Editing a minibinder against the UPF0538 protein

The target is the UPF0538 protein from Dictyosteliales.

Target sequence: MENENKILIIRVIRSFEYRTIKNLILKDIDLNTNVSDFKKLVADKIQTTPGFTPFKTKQYDSMKIFFVPHGQKPNNLTINIENDHFFLNNNKSLAENGVVYETEISFFVMEDYLKYKENPENKW

Starting binder: QSSEAALNYLINEYFGAFFPPGSEEDRRAQREYREWRRRKIGRRPLTQEQEQELMDEFMYRYRQQ

Structure prediction before any mutation:
């Protein structure tokens, strides 16, 4: 009962332009975990998880909610660029940021996101 | 030879991130990437970062098919 519903889905984004994304599934995360600590936990998990080798060369620094259960999916399938409220505040817990189990959270390099947001066209 | 081995390692690790390693899907994607890479840049040596970016470009197009 408890274990199947206590997951978080981390969308690790190596490239916005080429949509190089791989999901990392985390179980039994304490939602009272502070976001800055959670980012470190996820970064360490990327470095040690088989099948993530191409994702190990980036310094991911930002998290933004992509999808919350029973919410609408965003128009941009790579990341939700419409709602700045969905950025996770480092000084709050996951729960205080609105994260519930089964939430999908994008994890990315802010600089790459800003470049993509300014130039979302299929240009390259 | 050691340059070739390094490239083979990068390709195996990259495609193994997206397909079950050793699966038919993995082997097919790798064959098509090697053919596409040869046509695009021949035997030009690239850095690891450049190789990974080239594979990102290939995979993006490959998934559109």
């Amino acid at each position: 009962m408890e274990n199947e519903n206590k997951i978080l889905i981390i969308r690790v984004i190596r490239s916005f332009e080429y949509r190089t994304i791989k999901n990392l599934i985390l179980k039994d995360i304490d939602l009272n975990t502070n976001v800055s600590d959670f980012k470190k936990l996820v970064a360490d998990k990327i470095q040690t998880t088989p099948g993530f080798t191409p994702f190990k060369t980036k310094q991911y620094d930002s998290m933004k909610i992509f999808f919350v259960p029973h919410g609408q999916k965003p128009n941009n399938l790579t990341i939700n660029i419409e709602n700045d409220h969905f950025f996770l505040n480092n000084n709050k817990s996951l729960a205080e940021n609105g994260v519930v189990y089964e939430t999908e959270i994008s994890f990315f390099v802010m600089e790459d996101y800003l470049k993509y947001k300014e130039n979302p066209e299929n240009k390259w | 030879q050691s340059s070739e081995a390094a490239l083979n390692y990068l390709i195996n690790e990259y495609f193994g991130a997206f397909f079950p390693p050793g699966s038919e899907e993995d082997r097919r994607a790798q064959r098509e990437y090697r053919e596409w890479r040869r046509r695009k840049i021949g035997r030009r040596p690239l850095t690891q970062e450049q190789e990974q970016e080239l594979m990102d470009e290939f995979m993006y197009r490959y998934r559109q098919q």

Every structure and binding outcome here is a computer prediction, and none has been measured in the laboratory.

Does E to R at position 13 of the binder raise, lower or preserve binding? It sharply lowers predicted binding. E13, in the first helix, rests against target T53 and hydrogen bonds to it, whereas the arginine variant cannot be placed reliably on the target. Glutamate can accept a hydrogen bond from threonine, a role that arginine's positive tip probably cannot fill. The starting binder remains the working design.

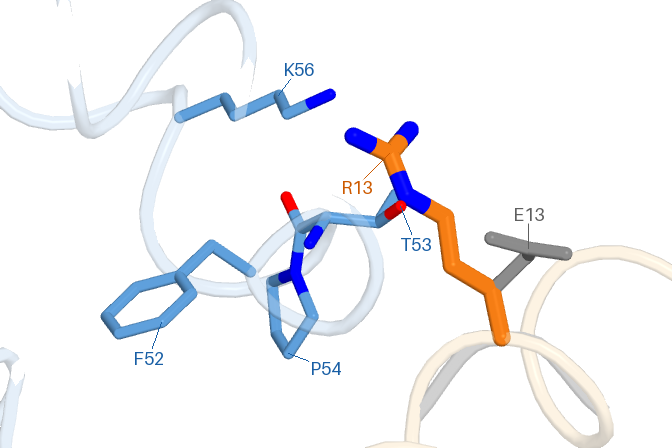
E to R at position 13, overlaid on the earlier pose, with the old side chain gray, the new one orange and target F52, T53, P54 and K56 blue. Only one of the repeated predictions is pictured each time, with dashes for its possible hydrogen bonds; only those that persist from model to model count as bonds in the text.

Is a binder with E to F at position 53 better, worse or equivalent? Far worse, by prediction. E53, in the third helix, only grazes target R14 and Y18, yet with an aromatic ring there no convincing complex emerges. Such light contacts do not explain so large a loss, and the edit is dropped.

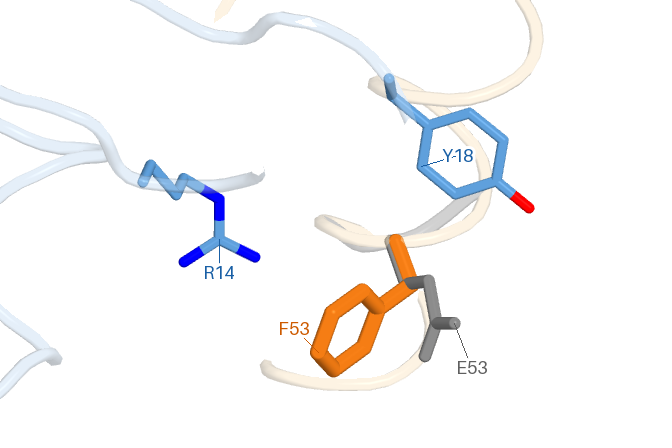
E to F at position 53, overlaid on the earlier pose beside target R14 and Y18.

Does E to K at position 57 cost the binder affinity? No, it gains predicted affinity. Both side chains lie against target Y18 from the third helix, while elsewhere binder Q52 loses its hydrogen bond to target T57. Lysine's long chain and positive tip may suit the aromatic ring better than a carboxylate does. K57 joins the working design.

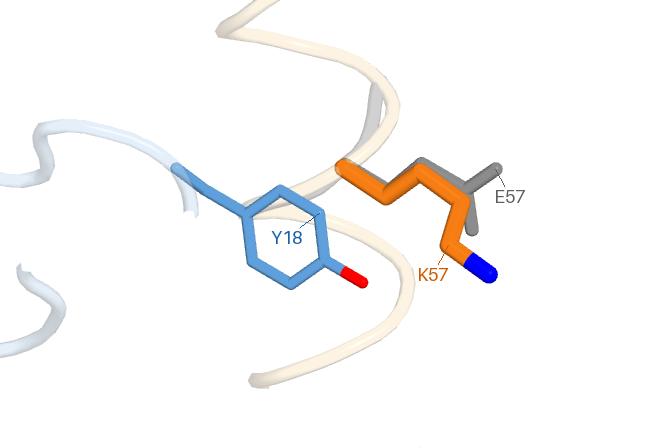
E to K at position 57, beside target Y18.

What do A to T at position 17 and K to T at position 57 together do to binding? They are predicted to lower it greatly. A17, in the first helix, sits against target P54 and makes a backbone hydrogen bond to target K22, while K57 leans on target Y18. The variant has no dependable placement. Branched threonine may crowd the first site or fall short at the second, but the effects cannot be separated. Neither edit stays.

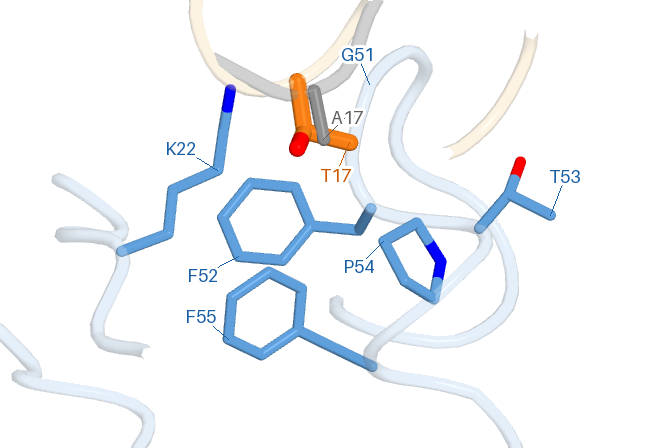
A to T at position 17, overlaid on the earlier pose near target K22 and G51 through F55.

Does Q to T at position 30 make a better, worse or equivalent binder? A worse one, as modelled, so Q30 stays. Neither side chain keeps contact with the target from this spot in the second helix, and binder Q52 even regains its hydrogen bond to target T57. The contacts leave the loss unexplained, though threonine's poor fit in helices could contribute.

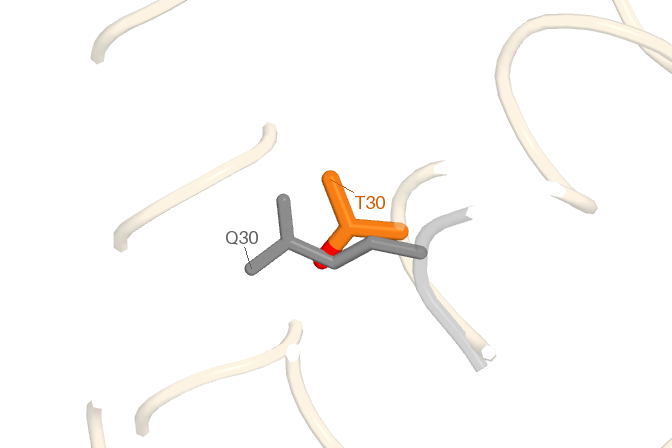
Q to T at position 30, with no target residue close enough to draw.

Is affinity lost with Q to M at position 48? Yes, computed affinity falls steeply. Both residues, in the third helix, merely brush target T57. Elsewhere binder W36 meets target W124, binder Q52 gains hydrogen bonds to target R14 and T57, and binder D56 stops packing against R14. These mixed shifts give no clear cause, but they show that new contacts need not mean improvement. The edit is set aside.

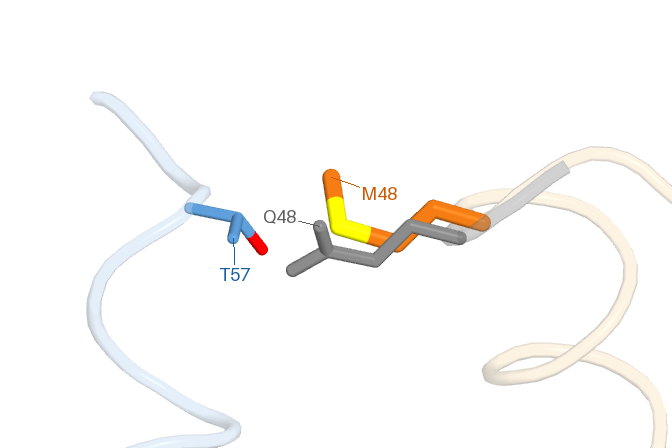
Q to M at position 48, near target T57.

Will A to S at position 17 strengthen binding, weaken it or leave it alone? It weakens predicted binding. Serine keeps alanine's contacts with target K22 and P54 and adds a hydrogen bond to the backbone of target G51. Tucking a hydroxyl beside proline may cost more in lost contact with water than the new bond repays. Alanine stays.

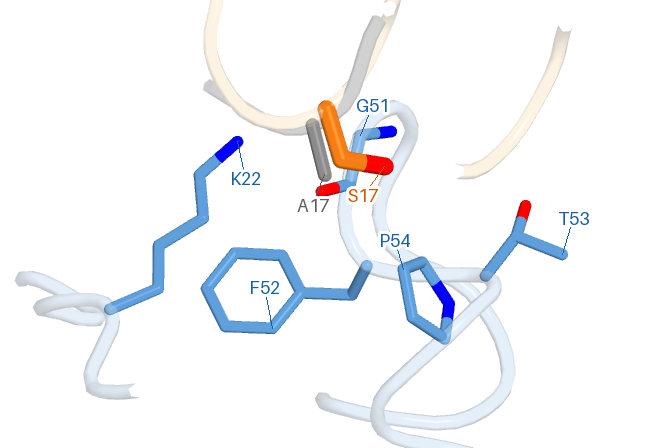
A to S at position 17, near target K22, G51 and P54.

How does E to K at position 53 compare with the working design? It is predicted to bind worse. Lysine removes a negative charge close to target E17 and settles against target Y18, but packing is lost between binder F18 and target T20, and between binder D56 and target R14. Those losses may outweigh the relief of repulsion, and E53 is retained.

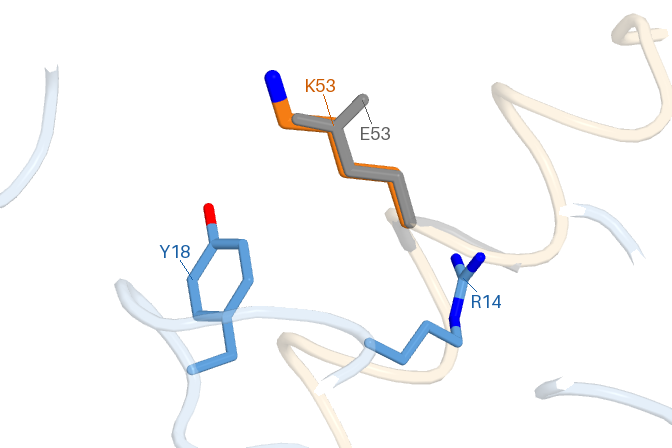
E to K at position 53, beside target R14 and Y18.

Does a variant with A to H at position 17 and K to Q at position 57 lose affinity? Yes, the predicted loss is large. Where A17 met target K22 and P54 and K57 met target Y18, no trustworthy arrangement remains. Histidine may be too bulky for alanine's place, although losing lysine's charge could also matter. Both edits are discarded.

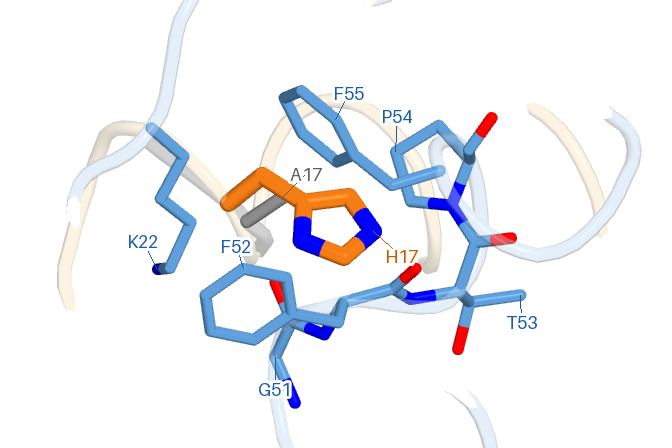
A to H at position 17, overlaid on the earlier pose near target K22, G51 and P54.

Which way does binding move with D to W at position 56 and Y to W at position 60? Far down, in the prediction. In the third helix, D56 forms a salt bridge with target R14, hydrogen bonds to target T20 and touches target Y18. Binder Y60 lies against target Y18, R19, K123 and W124. The double tryptophan variant finds no reliable fit, plausibly because it removes the carboxylate and adds bulk at both sites. It is not kept.

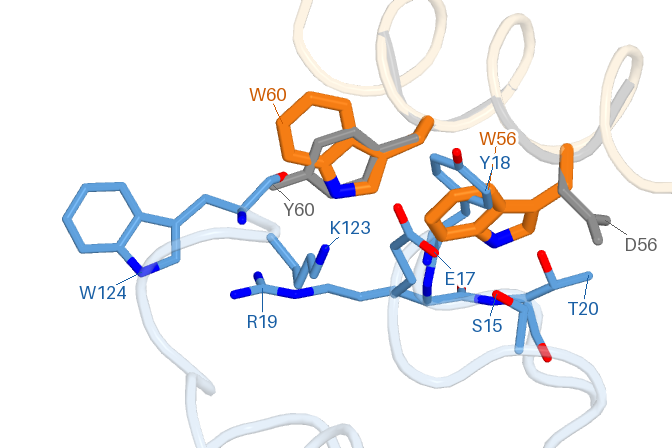
D to W at position 56 and Y to W at position 60, overlaid on the earlier pose near target Y18, R19, T20, K123 and W124.

Do E to S at position 13 and F to V at position 18 give a better, worse or equivalent binder? A much worse one is predicted. E13 bonds to target T53, and F18 reaches from the first helix to target T20 and F55. With both shortened, the binder's placement becomes uncertain. Lost reach at either site could be responsible, and both edits are dropped.

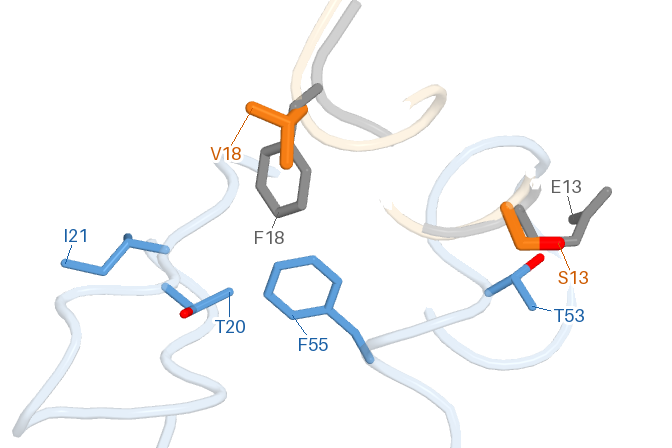
E to S at position 13 and F to V at position 18, near target T20, T53 and F55.

Does affinity suffer with E to D at position 13 and F to M at position 18? Yes, modelled affinity drops a long way. Aspartate still touches target T53 but loses the hydrogen bond, while methionine keeps target F55 but loses target T20. Preserving charge and hydrophobic character seems insufficient here without the original length and shape. The working design stands.

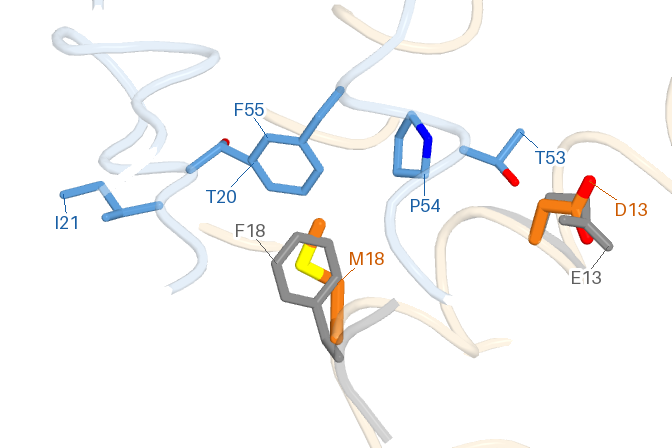
E to D at position 13 and F to M at position 18, near target T20, T53 and F55.

Does F to L at position 18, on its own, raise, lower or preserve binding? It lowers predicted binding heavily. Leucine holds neither of phenylalanine's contacts with target T20 and F55, and a new backbone hydrogen bond from binder Q52 to target R14 does not make up the difference. This working design appears to depend on the ring's reach, so F18 stays.

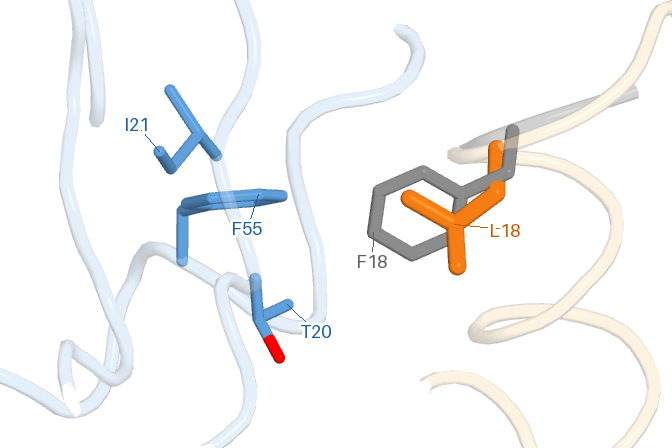
F to L at position 18, near target T20, I21 and F55.

Is the binder better, worse or equivalent with R to K at position 44 and Q to F at position 52? Far better, by prediction. Position 44, in a loop, has no lasting target contact with either residue. In the third helix, Q52 lay against target R14, whereas F52 covers target P54 and T57. Binder E49 also gains a hydrogen bond to T57 and a salt bridge with target K58. Aromatic rings pack well against proline, which could explain the gain, though this trial isolates neither edit. Both join the working design.

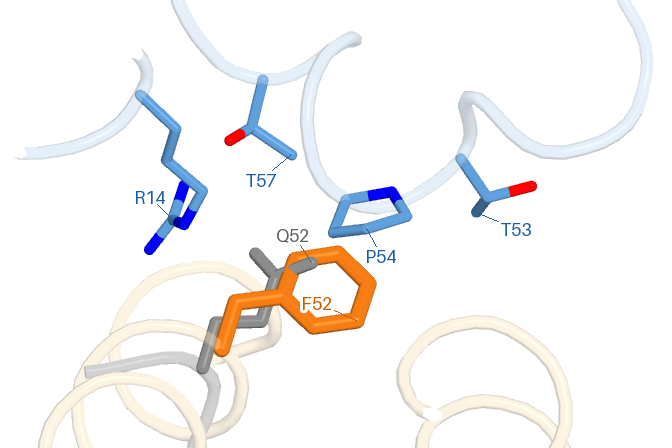
Q to F at position 52, near target R14, T53, P54 and T57.

Does E to D at position 49 give up affinity? No, predicted affinity is about the same. The shorter acid keeps glutamate's salt bridge with target R14 and hydrogen bond to target T57, but loses the bridge to target K58, which therefore looks dispensable. With no clear gain, E49 stays.

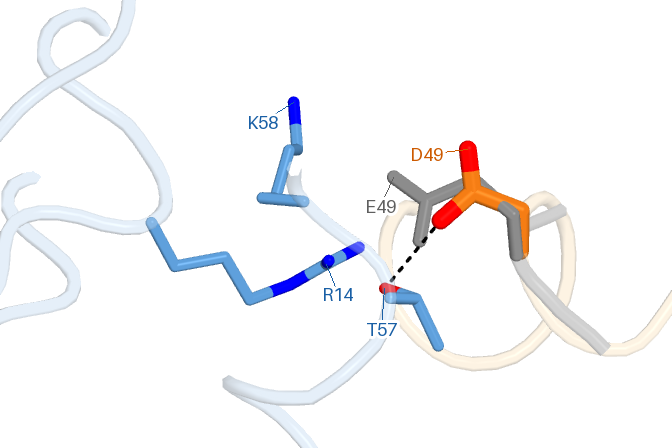
E to D at position 49, near target R14, T57 and K58.

What does F to L at position 18 do to binding in the present working design? It roughly preserves predicted binding. Leucine again loses touch with target T20 and F55, yet the earlier penalty is gone. Perhaps the new contacts of binder F52 and E49 make the ring less necessary, so an edit's cost can depend on the rest of the design. F18 is retained.

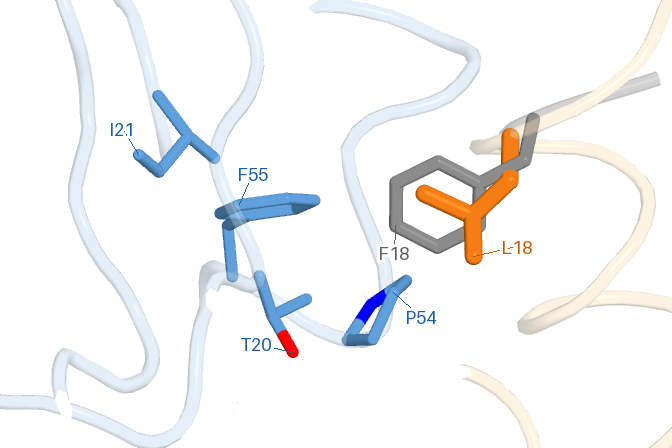
F to L at position 18, near target T20, I21, P54 and F55.

How does the binder fare with E to Y at position 13 and A to Q at position 17? It is predicted to bind far worse. Tyrosine touches target T53 without glutamate's hydrogen bond. Glutamine meets target G51 and P54 and bonds to the G51 backbone, but the bond to target K22 disappears, and binder F18 leaves target T20 and F55. The larger residues may displace the first helix, and neither is kept.

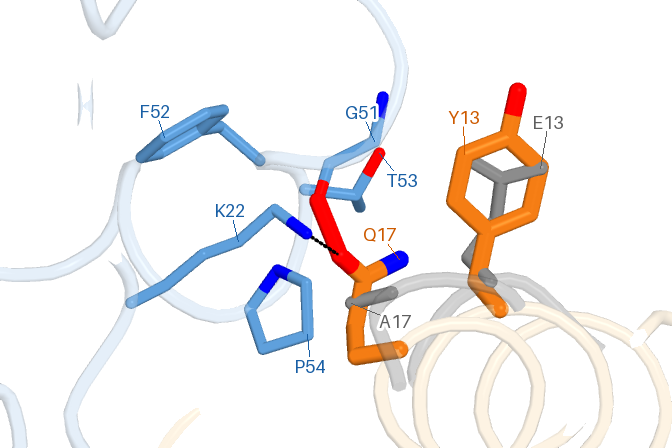
E to Y at position 13 and A to Q at position 17, near target K22, G51, T53 and P54.

Is affinity lost with Q to E at position 50? No, it is expected to stay about level. Neither residue at this third-helix position steadily touches the target, so the added charge probably faces solvent. The working design keeps Q50.

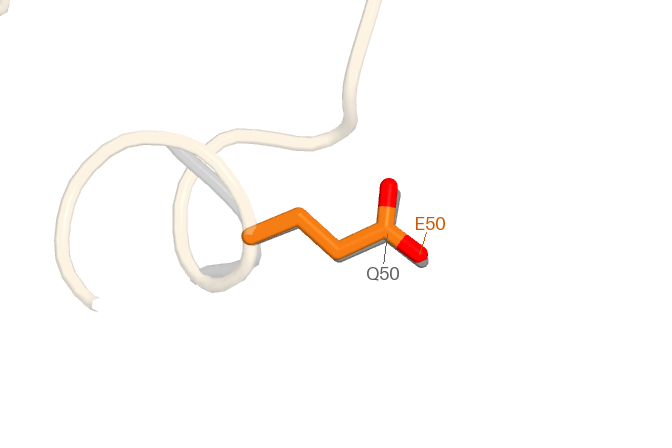
Q to E at position 50, with no target residue close enough to draw.

Does Y to V at position 60 raise, lower or preserve binding? It lowers predicted binding drastically. Tyrosine lies against target Y18 and R19, while the valine variant has no well-defined position on the target. A small branched side chain probably cannot replace the ring's broad surface, and Y60 stays.

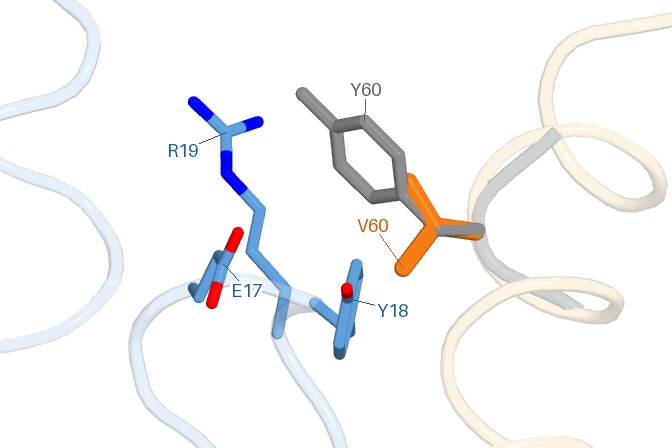
Y to V at position 60, overlaid on the earlier pose near target E17, Y18 and R19.

The best design overall carries R to K at position 44, Q to F at position 52 and E to K at position 57. It is predicted to bind far better than the start, with a confidently modelled interface.

Final binder: QSSEAALNYLINEYFGAFFPPGSEEDRRAQREYREWRRRKIGRKPLTQEQEFELMDKFMYRYRQQ

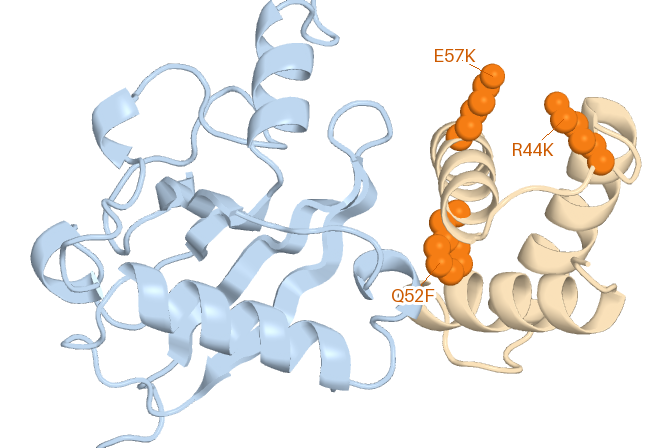
The final complex, with the target pale blue, the binder pale orange and the side chains that differ from the start as orange spheres.

What does this target want from a binder? In the first helix, the predictions favor glutamate at 13 to hydrogen bond with target T53, and a small alanine at 17 beside target K22 and P54. Phenylalanine at 18 reaches target T20 and F55, with leucine tolerated only after the paired edits at 44 and 52.

In the third helix, they favor an acid at 49 near target R14 and T57, phenylalanine at 52 over target P54 and T57, aspartate at 56 for target R14 and T20, lysine at 57 against target Y18, and tyrosine at 60 across target Y18 and R19. The evidence for 52 and 56 comes only from paired edits. Binder Y14 also touches target P54, and binder R63 bonds to the backbone of target Y18 and R19, but neither is tested.

The predictions argue against reversing the charge at 13, putting larger or polar residues at 17, and shrinking 60. They also counsel care at 30, 48 and 53, where edits do harm despite little or no contact with the target.